The binder, an antibody Fv, covers a patch of helices and adjoining loop on an ArnR1-like winged helix-turn-helix domain-containing protein from a marine sediment metagenome. The patch mixes charged, polar and hydrophobic side chains.

Target sequence, possibly one domain of the protein: MLTETERAVLEEIGTKSPQTLAQLKRNLDPNPMVGTETILGGLKRLRSVLEELVAKGLLSSQQDSGAPTKYSITAKGMRELNS

Starting heavy (VH) and light (VL) chains: VH: EVQLVESGGGLIQPGGSLRLSCVVSGFTVSSYHMSWIRQAPGKGLEWVSVIYKRGSIMYADSVKGRFTISRDSSQNTLYLQMNSLRAEDTAVYYCARADSPIDAWGQGTLVTVSS VL: DIQMTQSPSPLSASVGDRVTITCQASQDVFGLLNWYQQKPGKAPKLLIHDATSLQAGVPSRFSGSGSGTDFTFTISSLQPEDIATYYCQQDFAYPLTFGGGTKVEIK

Modelled complex:
């Protein structure tokens, strides 16, 4: 079962793939989904959500050497949004 | 083809009000974050306001409390209501599609605030 | 707020010259640094997003580099149609902020 935060992240990447962590932070609605107490705290939390969605097979990730990790929605992820 | 067309600019006295419109085509106004960005004559670019696709709104401090961003999905139009206008608000106002990156801009509408 | 310091301004160069413009942010922008071209009387046009990524349809003589707080925009061989003002813009945190611009002129 997806949390509200996980669903919001999945929906954002479903509209625009791929995205990096920083792009997602910029593009996600800032309230109420991701903590904004500090940039570091907000990015760590968002990274954790992205990793969980990758682990569930709803996102895939790719990192070229020296570049930020890019996240894309999978076919399973698109089906989850549409269920 | 993506297009953004601003209108509603003109000459107004300080303290006056104007409403800018931006009709968009090639995409739905509520499917993207949308921004107003302005440029004073001979000067650089200044971000003014954003409305997120999910409805969150932010303003530059210089306009907060005086300007209101809104949209109407049925008319595919973004608005900027500008109240209590000041001379320093004189600028060309651009409508922009504002997901990261800001990738589409209108041609702008000139607002002149002068006695 | 994140201040963007851009240099040089203005810049004069000859056709065929390599042109370099720098942009410094007052804090890390995590690679969300865009470059725009603006010709007189026209809206800005996005050339480069996320520091290094060239927009589709933009000539390959334009490039960007940098990370953290320090970014560089390069025109490898200046053409007459490249006369414009160039702006950097950080796209990480609100308020979104722009550099002061670099007006590029032909000698």
């Amino acid at each position: 079962m997806l949390t509200e935060t996980e669903r919001a992240v999945l929906e954002e990447i479903g509209t625009k793939s791929p995205q990096t962590l920083a792009q997602l932070k910029r593009n996600l609605d800032p309230n109420p989904m991701v903590g904004t107490e500090t940039i570091l705290g907000g990015l760590k939390r968002l990274r954790s959500v992205l990793e969980e969605l990758v682990a569930k097979g709803l996102l895939s990730s790719q990192q070229d050497s020296g570049a930020p990790t890019k996240y894309s929605i999978t076919a399973k992820g698109m089906r989850e949004l549409n269920s | 083809e993506v297009q953004l067309v601003e209108s509603g600019g003109g000459l107004i006295q300080p303290g006056g009000s104007l409403r800018l419109s931006c009709v968009v085509s090639g995409f739905t106004v509520s499917s993207y974050h949308m921004s107003w960005i302005r440029q004073a004559p001979g000067k650089g670019l200044e971000w003014v306001s954003v409305i997120y696709k999910r409805g969150s709104i932010m303003y530059a401090d210089s306009v907060k409390g005086r300007f209101t961003i809104s949209r109407d999905s049925s008319q595919n139009t973004l608005y900027l209501q500008m109240n209590s206008l000041r001379a320093e608000d004189t600028a060309v106002y651009y409508c922009a599609r504002a997901d990261s990156p800001i990738d589409a801009w209108g041609q702008g509408t000139l607002v002149t605030v002068s006695s | 707020d994140i201040q963007m310091t851009q240099s040089p301004s203005p810049l004069s160069a000859s056709v065929g010259d390599r042109v370099t413009i720098t942009c410094q942010a007052s804090q890390d922008v995590f690679g969300l640094l865009n470059w725009y071209q603006q010709k007189p009387g026209k809206a800005p046009k996005l050339l480069i997003h996320d520091a290094t990524s060239l927009q589709a349809g933009v000539p390959s003589r334009f490039s960007g580099s940098g990370s953290g707080t320090d970014f560089t925009f390069t025109i490898s061989s200046l053409q007459p149609e490249d006369i414009a003002t160039y702006y950097c813009q950080q796209d990480f945190a609100y308020p979104l902020t722009f550099g002061g611009g670099t007006k590029v002129e032909i000698k």

All structures and binding effects here are model predictions, not experimental findings. Numbering runs sequentially along each chain rather than following an antibody scheme. Each mutant is built on the running best, initially the starting design, and compared with it.

## Mutant 1

Problem: What does light A93→Y, in CDR-L3, do to binding?

Solution: The mutant is predicted to bind better and becomes the running best. Alanine only grazes target K25, whereas tyrosine packs against target I39. Light F30 also picks up target L40, light L32 meets target R26, and heavy Y52 meets target N27. The larger ring probably helps by covering hydrophobic surface that alanine cannot reach.

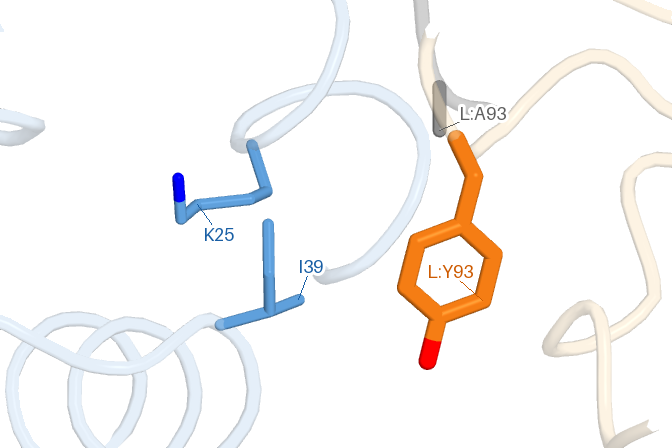
Light A93→Y is shown with target K25 and I39, with the old side chain gray, the new one orange and target residues blue. In every panel, a dashed line is a polar contact in that particular model; the text follows the consensus of the predictions, so the two can differ.

## Mutant 2

Problem: Heavy D99→I replaces an acid in CDR-H3 with a hydrophobic residue. What follows?

Solution: Predicted affinity falls sharply. Aspartate makes only glancing contact with target K16, R26 and N27, yet with isoleucine the model cannot place the binder confidently. Contacts therefore cannot explain the loss, though isoleucine may suit these polar surroundings or the loop's shape poorly.

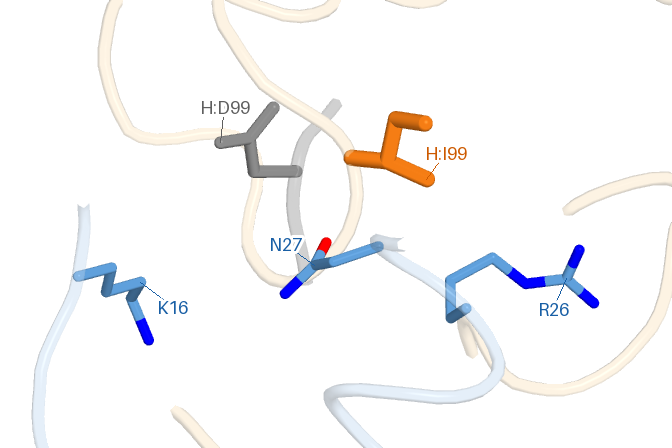
Heavy D99→I is shown with target K16, R26 and N27.

## Mutant 3

Problem: How does heavy P101→I, also in CDR-H3, fare?

Solution: The swap is computed to be unfavorable. Proline brushes target K16, and isoleucine merely brushes target R26. Salt bridges appear elsewhere, from heavy D99 to target K16 and light D50 to target R26. However, heavy H33 and Y52 stop packing on target N27, and Y52 loses its hydrogen bond to the target R26 backbone. Proline's rigid ring may hold the loop in a useful shape.

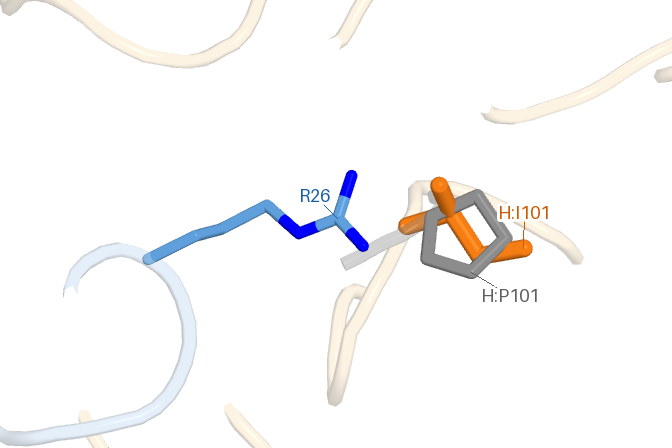
Heavy P101→I is shown with target R26, with the old binder laid onto the new pose.

## Mutant 4

Problem: Heavy R54→A removes a positive charge from CDR-H2. Does it matter?

Solution: Predicted affinity is essentially unchanged, and the running best stays. Arginine forms a salt bridge with target E11 and packs on target D29, while alanine keeps only the packing. The bridge seems to add little, perhaps because pairing the charges barely repays the cost of removing their water.

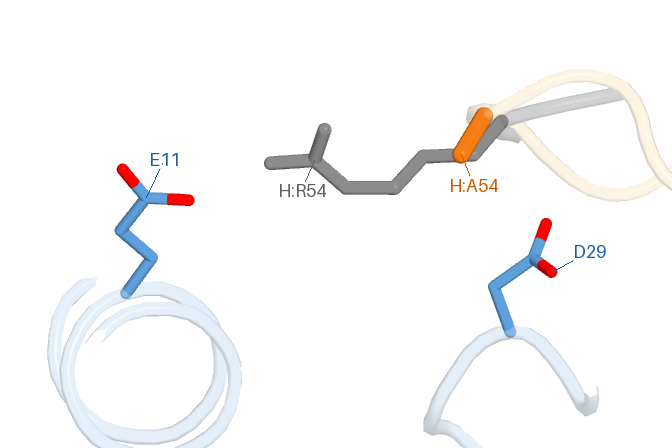
Heavy R54→A is shown with target E11 and D29.

## Mutant 5

Problem: What comes of shortening a CDR-L1 side chain with light L32→V?

Solution: This mutant is predicted to bind worse. Leucine lies against target A22, Q23 and R26, but valine reaches only A22. Light D50 now packs on target Q23, apparently without making up the loss. Leucine's extra length likely lets it span this stretch of helix.

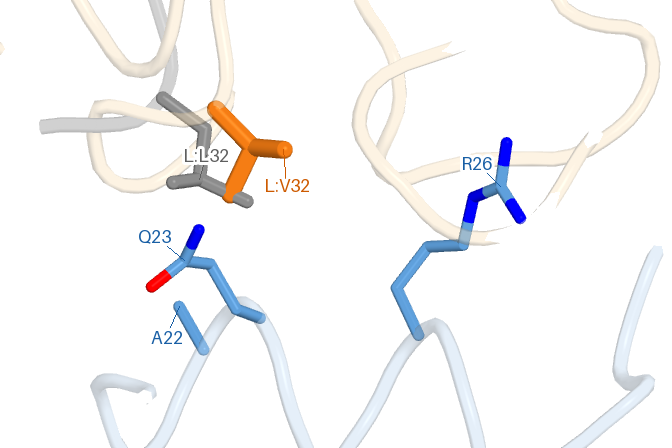
Light L32→V is shown with target A22, Q23 and R26.

## Mutant 6

Problem: Can leucine stand in for a CDR-H2 aromatic, as in heavy Y52→L?

Solution: The swap is computed to be strongly unfavorable. Tyrosine hydrogen-bonds to the target R26 backbone and packs along target N27, L28, D29 and P30. Leucine retains only P30, and neighboring heavy S56 loses its hydrogen bond to target D29 and its packing on P30. Tyrosine appears to anchor the binder where the target helix runs into a loop.

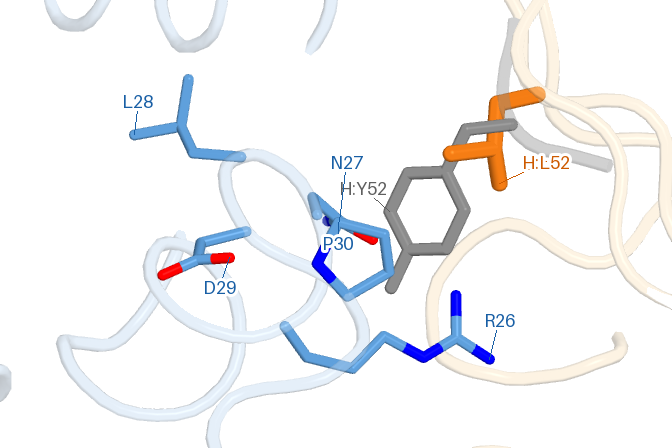
Heavy Y52→L is shown with target R26, N27, L28, D29 and P30.

## Mutant 7

Problem: Light L96→Y puts a ring into CDR-L3. What is the effect?

Solution: Predicted affinity falls. Both side chains make only slight contact with target R26, so the changes lie elsewhere. Light D50 gains a salt bridge to target R26, but heavy Y52 loses its hydrogen bond to that residue's backbone, and heavy H33 and Y52 lose packing on target N27. The added bulk may displace its neighbors.

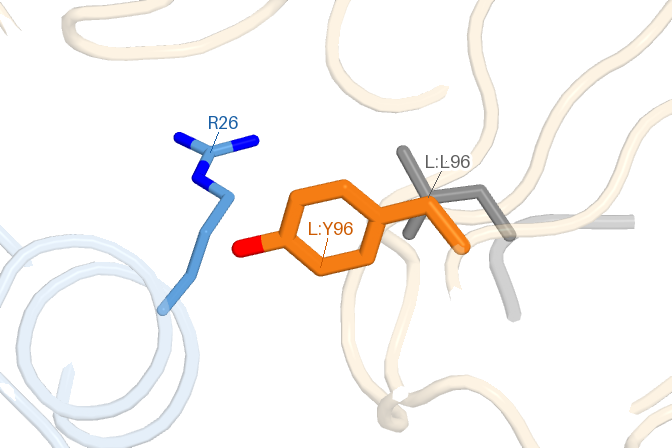
Light L96→Y is shown with target R26.

## Mutant 8

Problem: What happens when heavy D99→E lengthens the CDR-H3 acid?

Solution: The swap is computed to be about neutral and is not kept. Aspartate skims target K16, R26 and N27, while glutamate sits near the like charge of target E12 at no evident net cost. Together with the isoleucine result, this suggests that an acidic or polar character matters more here than exact length.

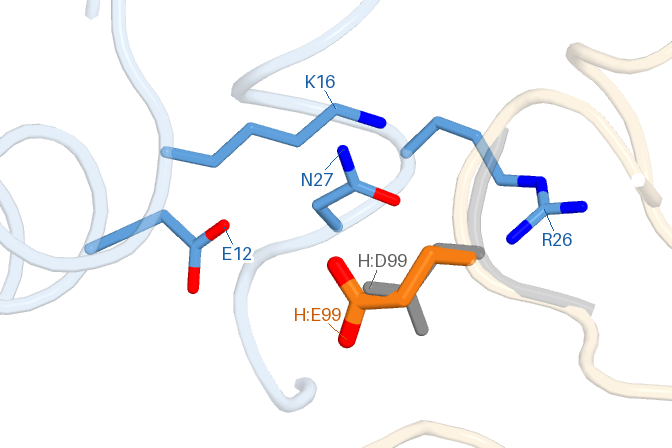
Heavy D99→E is shown with target E12, K16, R26 and N27.

## Mutant 9

Problem: How does the interface respond to light F30→D, in CDR-L1?

Solution: The mutant is predicted to bind far worse. Phenylalanine rests on target L40 and L43, whereas aspartate touches target A22 instead. Light F92 also loses target K25 and I39, and heavy Y52 loses its hydrogen bond to the target backbone. A small, charged group is probably a poor cover for two leucines, and removing the ring seems to unsettle the surrounding packing.

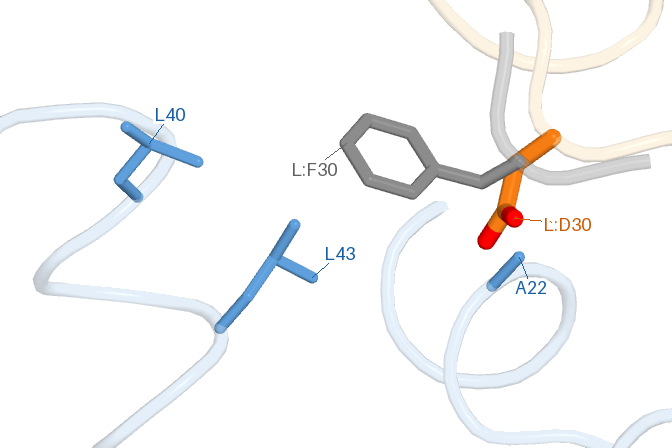
Light F30→D is shown with target A22, L40 and L43.

## Mutant 10

Problem: Heavy Y52→F removes just a hydroxyl. How does binding respond?

Solution: Predicted affinity drops. Phenylalanine cannot make tyrosine's hydrogen bond to the target R26 backbone. It also loses target N27, L28 and D29, keeping only P30. A ring alone is not enough, which suggests that the hydroxyl holds it in position along the target.

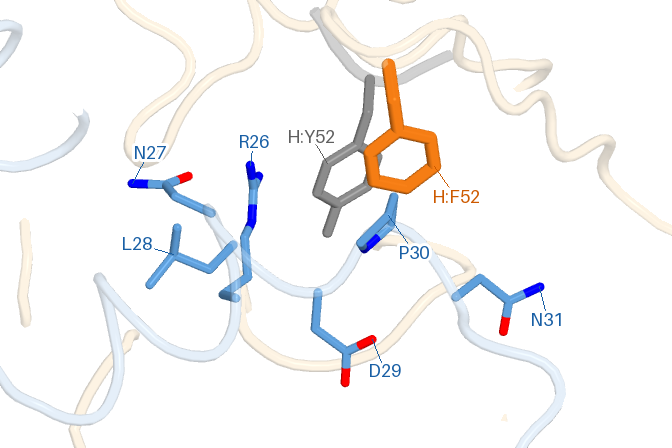
Heavy Y52→F is shown with target R26, N27, L28, D29, P30 and N31.

## Mutant 11

Problem: What does an acid in CDR-H1, heavy H33→D, bring?

Solution: A large fall in predicted affinity results. Histidine packs on target N27 and hydrogen-bonds to its backbone. Aspartate trades both for a salt bridge with target R26, while heavy Y52 loses its hydrogen bond and its packing on target N27 and L28. The new charge pair apparently cannot replace the close fit that histidine and tyrosine provide together.

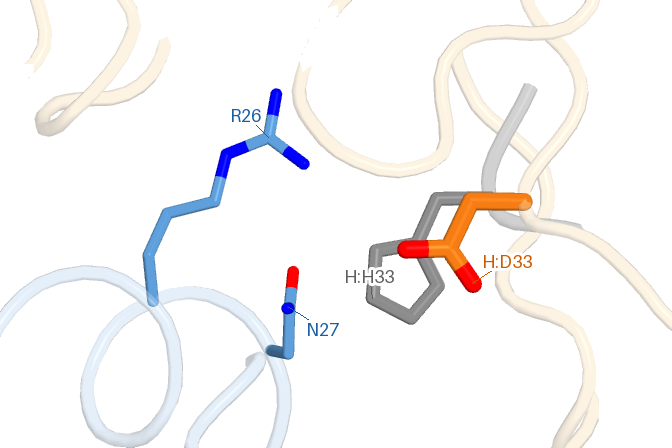
Heavy H33→D is shown with target R26 and N27.

## Mutant 12

Problem: How does a beta-branched side chain do in heavy Y52→I?

Solution: The mutant is predicted to bind worse. Isoleucine keeps only target P30, giving up tyrosine's hydrogen bond and its packing on target N27 through D29. Heavy R54 also loses its bridge to target E11. All three replacements lack the hydroxyl and lose the same direct contacts, which leaves leucine's larger penalty unexplained by those contacts alone.

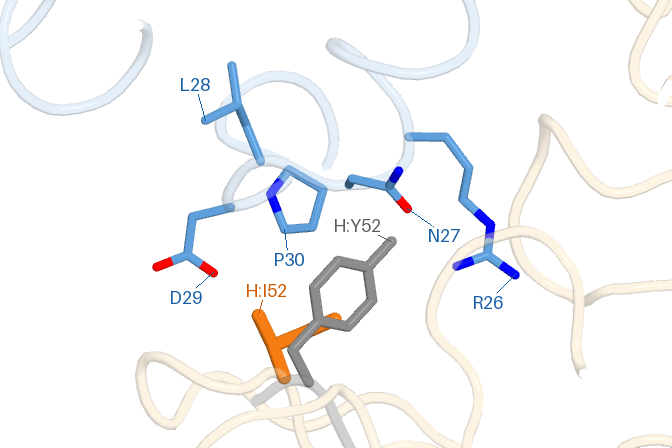
Heavy Y52→I is shown with target R26, N27, L28, D29 and P30.

## Mutant 13

Problem: Light F92→Y adds a hydroxyl in CDR-L3. Which way does binding move?

Solution: This swap is computed to be unfavorable. Phenylalanine packs on target A22, K25, I39 and L43, but tyrosine holds only the first two. Light F30 comes away from target L40 and L43, and light Y93 from target I39. A polar tip seems to fit badly within this hydrophobic cluster.

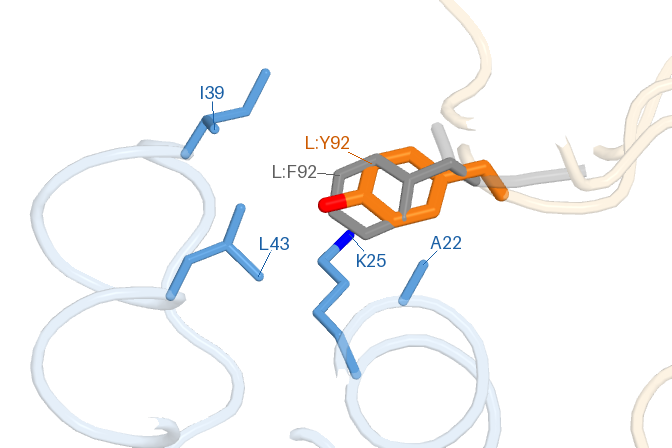
Light F92→Y is shown with target A22, K25, I39 and L43.

## Mutant 14

Problem: What about the reverse exchange nearby in CDR-L3, light Y94→F?

Solution: Predicted affinity holds about level, so the running best is retained. Both rings pack on target R26. The hydroxyl appears dispensable here, unlike that of heavy Y52.

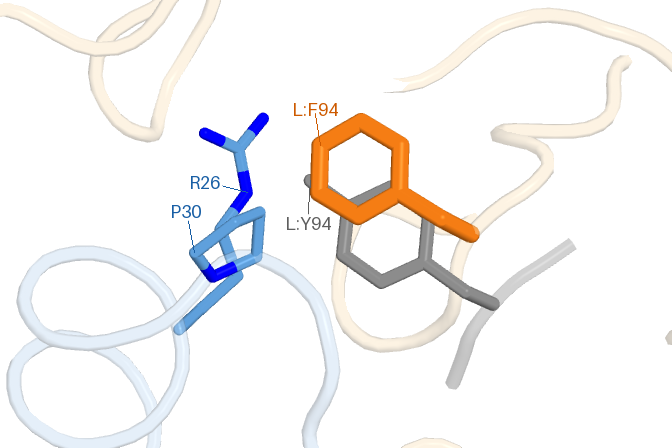
Light Y94→F is shown with target R26 and P30.

## Mutant 15

Problem: Light Y94→S keeps a hydroxyl on a small side chain. What results?

Solution: The mutant is predicted to bind worse. Tyrosine packs on target R26, while serine makes no lasting contact with the target. Heavy Y52 also loses its hydrogen bond and its packing on target N27 and L28. Since phenylalanine is tolerated, the ring is likely what counts, offering a flat face to the arginine.

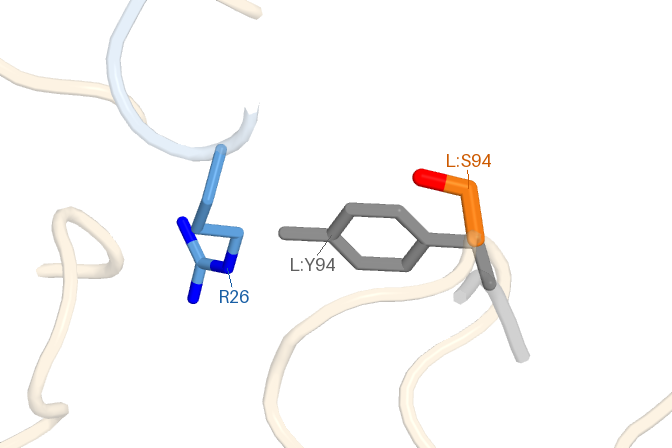
Light Y94→S is shown with target R26.

## Mutant 16

Problem: Light D91→E extends a CDR-L3 acid by one carbon. What is the outcome?

Solution: Predicted affinity declines. Both acids form a salt bridge and a backbone hydrogen bond with target R26, and glutamate adds packing on it. Elsewhere, heavy Y52 loses target N27, and heavy D99 sits close to the like charge of target E12. These contacts do not clearly explain the decline, though the shorter acid may fit with less strain.

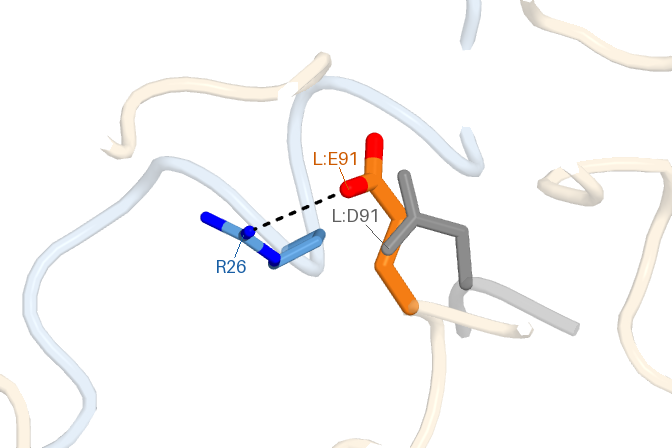
Light D91→E is shown with target R26.

## Mutant 17

Problem: What does one added methyl in CDR-H3, heavy S100→T, do?

Solution: The swap is computed to be favorable, and this mutant becomes the running best. Threonine preserves serine's backbone hydrogen bonds to target K16 and N27 and its packing on target R26, while adding packing on target Q23. The methyl plausibly fills a small gap. The predicted gain comes even though heavy D99 lies near the like charge of target E12.

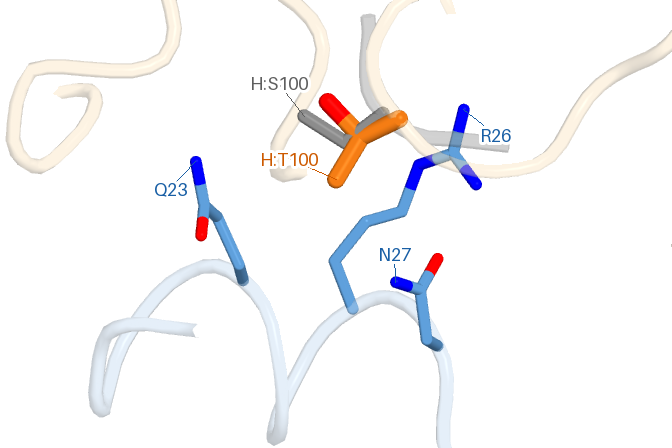
Heavy S100→T is shown with target Q23, R26 and N27.

## Mutant 18

Problem: How does an amide serve in CDR-L3, with light F92→Q?

Solution: Predicted affinity falls steeply. Glutamine makes a hydrogen bond to the target A22 backbone but gives up phenylalanine's packing on target A22, K25, I39 and L43. Light F30 loses target L40, and heavy Y52 loses its hydrogen bond. As with tyrosine, polarity seems unwelcome here, and losing the ring probably adds to the cost.

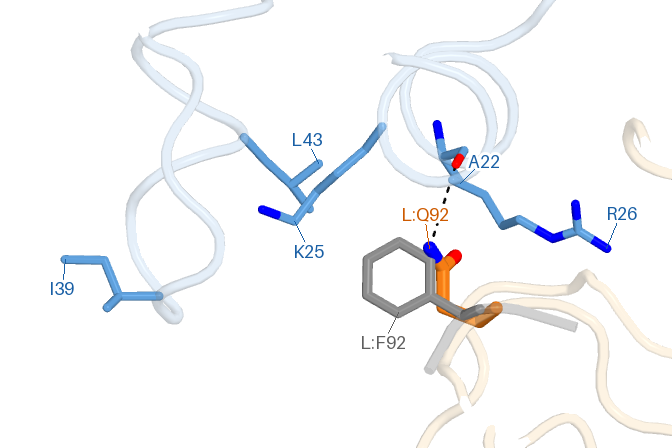
Light F92→Q is shown with target A22, K25, R26, I39 and L43.

## What this target wants

The best design overall carries light A93→Y/heavy S100→T. It is predicted to bind far better than the start, with moderate confidence in the modelled interface.

Final sequences: VH: EVQLVESGGGLIQPGGSLRLSCVVSGFTVSSYHMSWIRQAPGKGLEWVSVIYKRGSIMYADSVKGRFTISRDSSQNTLYLQMNSLRAEDTAVYYCARADTPIDAWGQGTLVTVSS VL: DIQMTQSPSPLSASVGDRVTITCQASQDVFGLLNWYQQKPGKAPKLLIHDATSLQAGVPSRFSGSGSGTDFTFTISSLQPEDIATYYCQQDFYYPLTFGGGTKVEIK

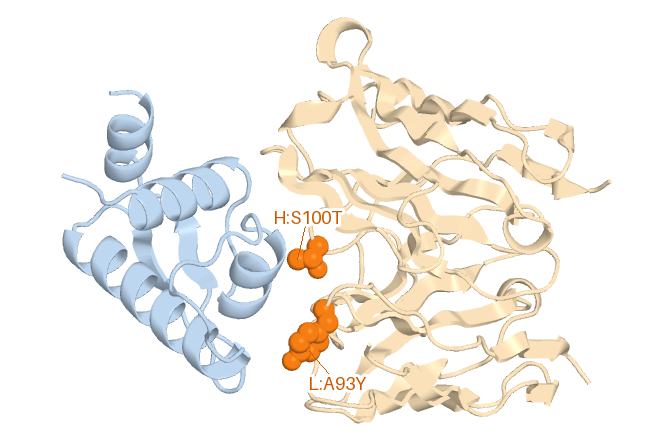
The whole final complex shows the target in pale blue, the binder in pale orange and the side chains that differ from the start as orange spheres.

Around target R26 and the residues through P30, the predictions favor a close fit. Heavy Y52 needs both ring and hydroxyl, and heavy H33 pairs with the target N27 backbone. Target R26 is best met by the short acid at light 91 and an aromatic ring at light 94. Leucine at light 32 and threonine at heavy 100 cover target Q23 and R26.

On the hydrophobic patch of target I39, L40 and L43, the predictions favor aromatic side chains: phenylalanine at light 30 and 92, and tyrosine at light 93.

They disfavor an acid at light 30, polar groups at light 92, extra bulk at light 96, and isoleucine in place of heavy D99 or P101. Salt bridges alone are a poor guide: the one to target E11 can go with little predicted cost, and new ones to target R26 do not compensate for disturbing heavy H33 and Y52.